Engineer: What surface of the target, a DUF3135 domain-containing protein, does this 89-residue minibinder cover?

Target: MPFKPPLTLEDLHEIQQRPPSAENTRRLLWEIKRMRSLLLRLDQVSCDLRRPSGLMGDIYDELMQHISAEPCVVERKEWTAEILEAPYKLRKGMGPR

Starting binder: GFRIELDPTFKRKGKDLEAKVRLYLLDEKGEVVAEREAIEIDEVPEEKEELYKEMIREFAKEVARRANRLVKQGKLKDALEYVKTNFFQ

Analyst: It covers the target's N-terminal loop, M1 to K4, a basic helical stretch from R26 to R41, and a largely hydrophobic patch around W79, I83 and L84. All structures and binding outcomes here are computational predictions, not measured results. Each mutant is compared with the template, the best binder so far.

Engineer: What does F2L+A19F+L25M+F87M do?

Analyst: It ranks level with the start, which remains the template. On the binder's second strand, F19 and M25 lie closer against target M1 and I83, respectively. However, helix residue M87 only grazes target M1, and loop residue L2 loses a faint contact with target R91. Gains and losses may cancel.

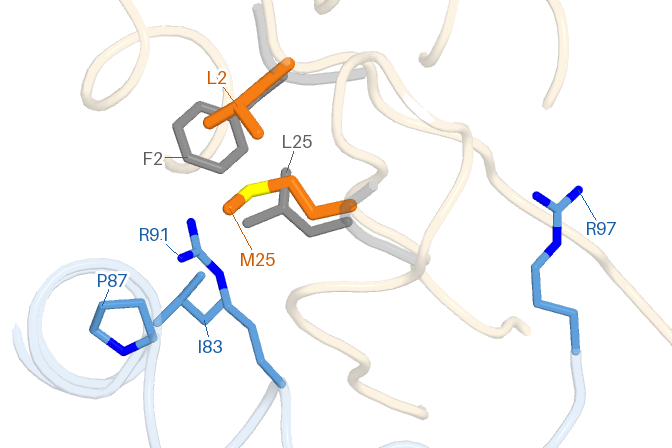
Binder swaps L25M and F2L near target I83, P87 and R91, with old side chains gray, new ones orange and target residues blue. Each close-up shows one of several predicted models, with close polar atoms joined by dashes; only those that persist from model to model count as bonds in the text.

Engineer: And K84Y, in the binder's second helix?

Analyst: It is predicted to bind more tightly and becomes the template. Lysine lies against target R76 and W79; tyrosine keeps both and adds L40. The ring probably fills this space better, while removing a positive charge beside an arginine.

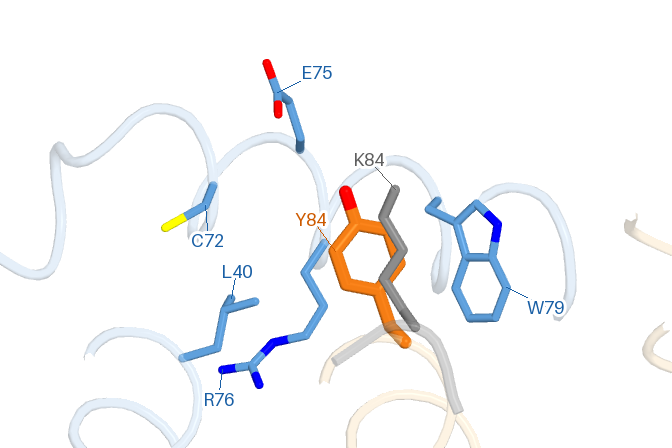
Binder swap K84Y with target L40, R76 and W79.

Engineer: How does L25K+L26R+L80K+E81L fare?

Analyst: It ranks far lower and is dropped. No reliable bound structure emerges, so the new contacts are unknown. Strand positions 25 and 26 contribute little in the template, but helix residue L80 nestles against target T80, I83 and L84, and E81 meets target R76 and T80. Putting lysine on that hydrophobic patch is a plausible cause, though untested alone.

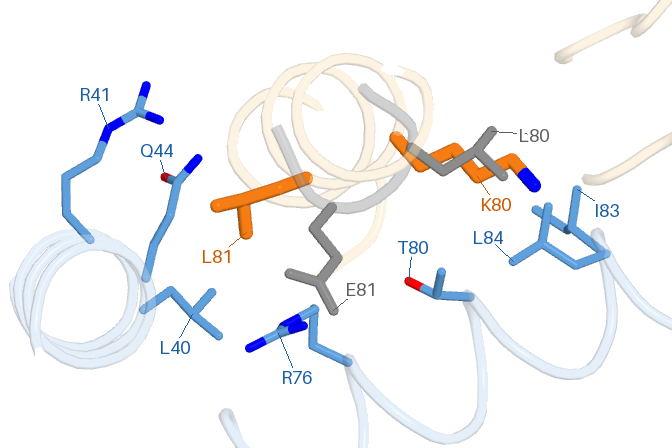
Binder swaps L80K and E81L near target R76, T80, I83 and L84.

Engineer: What about L26D+D42E+N86V?

Analyst: The predicted effect is neutral, so the template stays. Binder position 26 still has no lasting partner. On the third strand, E42 keeps the salt bridge to target K4 but loses contact with W30. Helix residue V86 retains the hydrogen bond to target M1, which needs only backbone atoms.

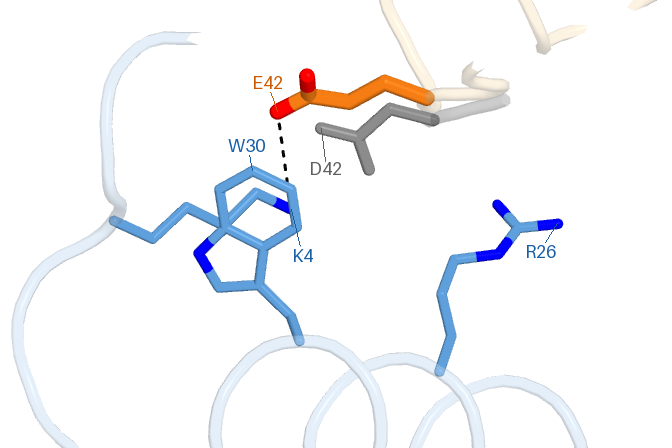
Binder swap D42E with target K4, R26 and W30.

Engineer: And E5F+R36L+E40D+L80Y?

Analyst: It comes out far behind in the prediction and is discarded. Binder Y80 loses target T80, and third-strand L36 loses target I83. Binder D40 preserves the salt bridge to target K33, while first-strand position 5 stays out of contact. Disturbing the hydrophobic patch may be responsible, but no swap is isolated.

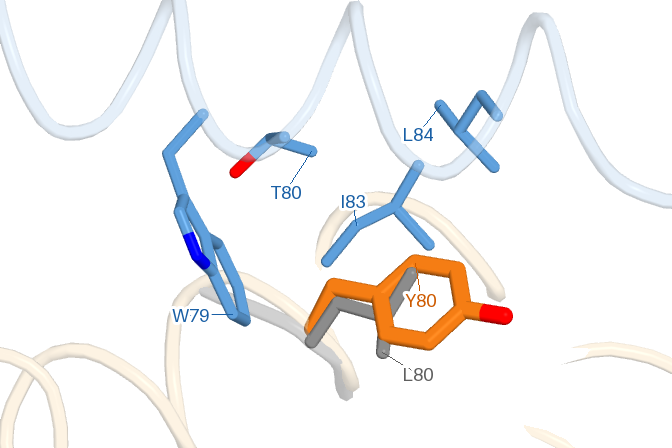
Binder swap L80Y with target W79, T80, I83 and L84.

Engineer: What happens with M55E+E81D+T85S+Q89N?

Analyst: This mutant ranks higher, and all four swaps carry forward. In the second helix, the shorter D81 turns simple contacts into a salt bridge with target R76 and a hydrogen bond to T80. Binder S85 keeps threonine's hydrogen bonds to target S37 and R76. Terminal N89 trades a hydrogen bond with target S37 for bonds to K33 and R36, and first-helix E55 still meets target P2. Shorter polar groups may fit better here, though the credit is shared.

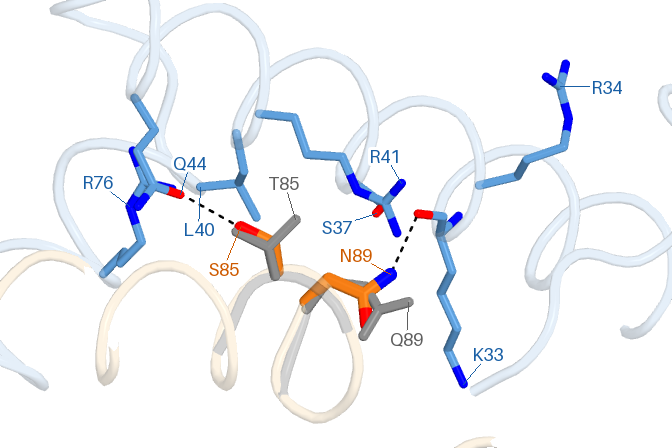
Binder swaps T85S and Q89N near target K33, S37, L40 and R76.

Engineer: And I56T, in the first helix?

Analyst: It is predicted to be harmless, without displacing the template. Isoleucine touches target M1 and P2; threonine gives up P2 but hydrogen-bonds to M1's backbone. Binder N86 meanwhile loses its bonds to target M1 and R41, suggesting an even trade.

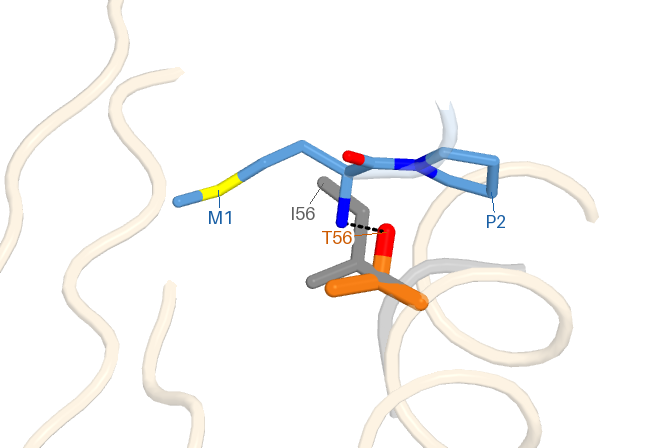
Binder swap I56T with target M1 and P2.

Engineer: What does E43P+D81L+S85T+N89Q give?

Analyst: The predicted effect is negative, so the template holds. Binder L81 still touches target R76 and T80, but cannot make aspartate's salt bridge or hydrogen bond. That loss may outweigh third-strand P43 settling against target R26. Binder positions 85 and 89 revert to their starting residues and both bond to target S37.

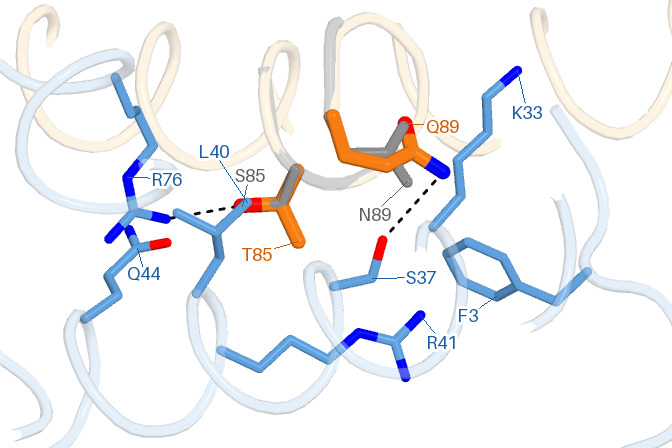
Binder swaps S85T and N89Q near target K33, S37, L40 and R41.

Engineer: How about L25Y+F59W+F88L?

Analyst: It is predicted to bind more weakly and is set aside. Binder Y25 leans on target I83, first-helix W59 keeps target M1 and P2, and loop residue L88 keeps target W79. Elsewhere, binder E55, L76 and F87 lose contacts. The altered sizes may unsettle the fit, but the cause is unclear.

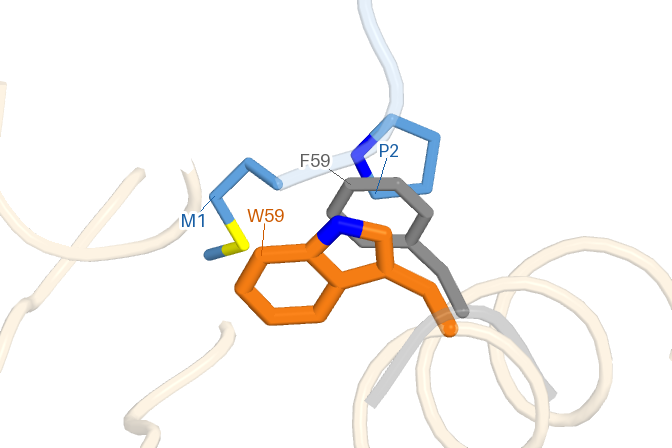
Binder swap F59W with target M1 and P2.

Engineer: And E31R, in a binder loop?

Analyst: The ranking is essentially unchanged, as is the template. Neither side chain holds a contact with the target, which probably explains why reversing the charge matters so little.

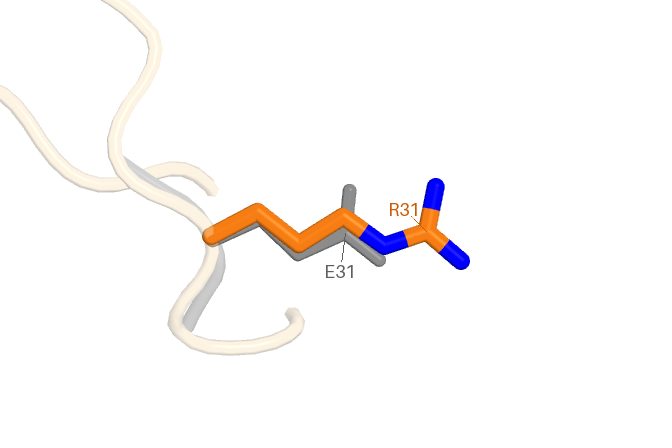
Binder swap E31R, with no target residue close enough to draw.

Engineer: What about N89D, at the binder's C-terminus?

Analyst: It comes out even in the prediction and is not kept. Aspartate replaces asparagine's hydrogen bonds to target K33 and R36 with a salt bridge to R36, but approaches target E75. Attraction and repulsion may balance.

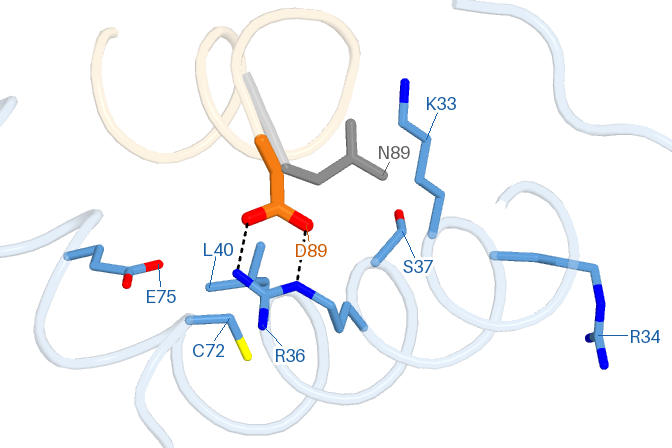
Binder swap N89D with target K33, R36 and E75.

Engineer: And F87M by itself?

Analyst: It ranks alongside the template, which stays. Methionine only brushes target M1, where phenylalanine rests firmly, while binder V21 gains contact with M1. The ring appears dispensable.

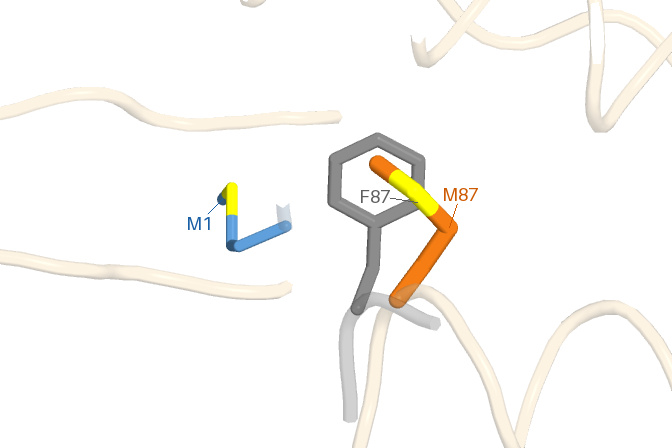
Binder swap F87M with target M1.

Engineer: How does L25D+D81E+S85M do?

Analyst: These swaps together are predicted to be harmful and are dropped. Binder E81 keeps its charge yet loses the salt bridge to target R76 and the bond to T80, suggesting that length matters. Binder M85 reaches target R41 but forfeits serine's hydrogen bond to R76. Binder D25 remains marginal, near target I83.

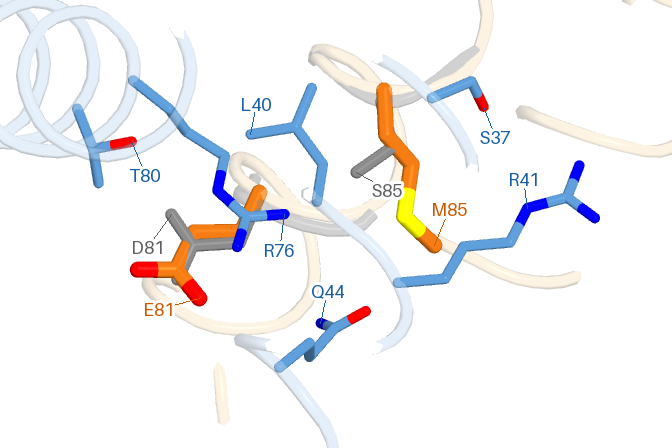
Binder swaps S85M and D81E near target R41, R76 and T80.

Engineer: And L25K alone?

Analyst: It is predicted to be harmless, leaving the template in place. Leucine just skims target I83 and P87; lysine lies along I83 and hydrogen-bonds to the backbone of target I83, L84 and A86. Exposed polar bonds may gain little over bonds to water. This also suggests L25K was not the main problem in the mutant containing L80K.

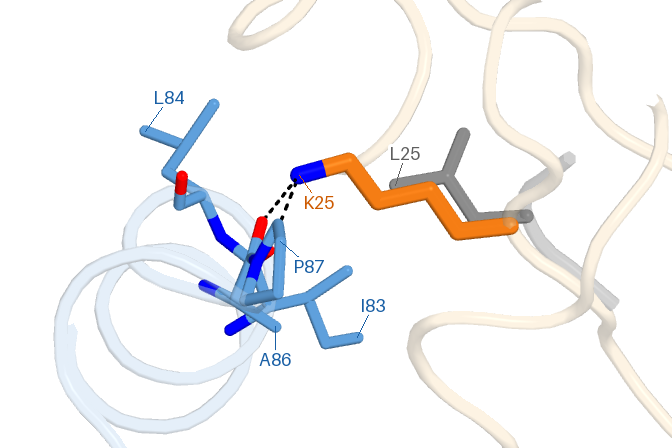
Binder swap L25K with target I83, L84, A86 and P87.

Engineer: What comes of D16Y+D81Y+V83W+S85H?

Analyst: It ranks lower and goes no further. Second-strand Y16 loses the salt bridge to target R26, while binder Y81 and H85 lose the polar bonds to target R76. Helix residue W83 touches target W79 more fully than valine, but the added ring contacts apparently fail to compensate.

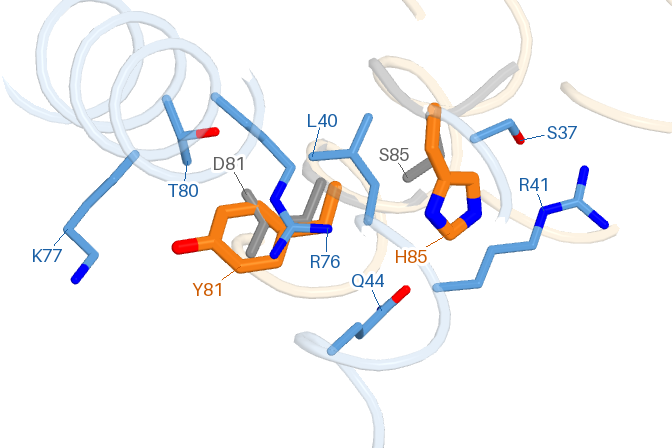
Binder swaps S85H and D81Y near target R41, Q44, R76 and T80.

Engineer: And D42E+E43P+N86M?

Analyst: It comes out ahead in the prediction and becomes the template. Binder M86 keeps the backbone bond to target M1 and exchanges a hydrogen bond with R41 for packing against F3 and R41. Binder E42 retains its salt bridge to target K4 and hydrogen-bonds to W30. Binder P43 rests on target R26, which loses its bridge to binder D16. Methionine's flexible, nonpolar chain may help, but none of these swaps is tested alone.

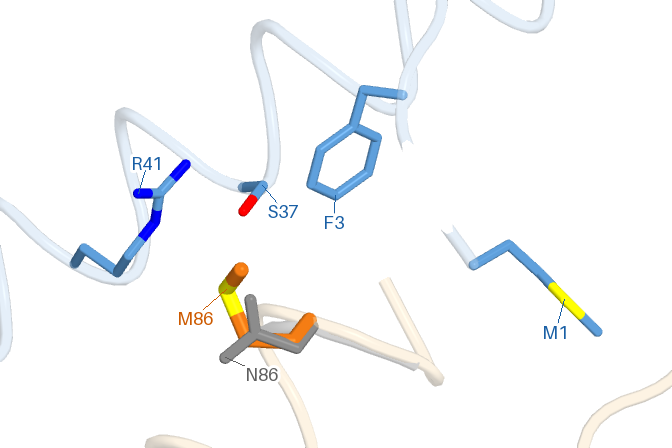
Binder swap N86M with target M1, F3, S37 and R41.

Engineer: Which design is best overall?

Analyst: That one, combining D42E+E43P+M55E+E81D+K84Y+T85S+N86M+Q89N. It ranks far higher than the start, with a confidently predicted interface.

Final binder: GFRIELDPTFKRKGKDLEAKVRLYLLDEKGEVVAEREAIEIEPVPEEKEELYKEEIREFAKEVARRANRLVKQGKLKDALDYVYSMFFN

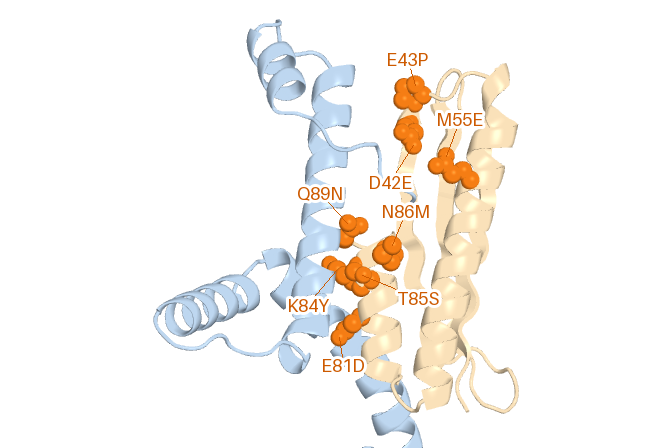
The final complex, with the target pale blue, the binder pale orange and side chains differing from the start as orange spheres.

Engineer: So what does this target want from a binder?

Analyst: The predictions favor a close-fitting second helix. Tyrosine at binder position 84, against target L40, R76 and W79, is the only gain traced to a single swap. Evidence from combined swaps supports leucine at 80 on the hydrophobic patch, aspartate at 81 beside target R76 and T80, and a small hydroxyl side chain at 85.

Around the target's N-terminus, the best design places nonpolar F59 and M86, with acidic E40 and E42 pairing with target K33 and K4. Binder positions 25, 31, 56, 87 and 89 each tolerate a swap without a predicted gain.

The predictions discourage lysine or tyrosine at binder position 80 and larger side chains at 81 and 85, though those swaps only appear in combinations. Extra contact seems a poor exchange for well-placed polar bonds around target R76.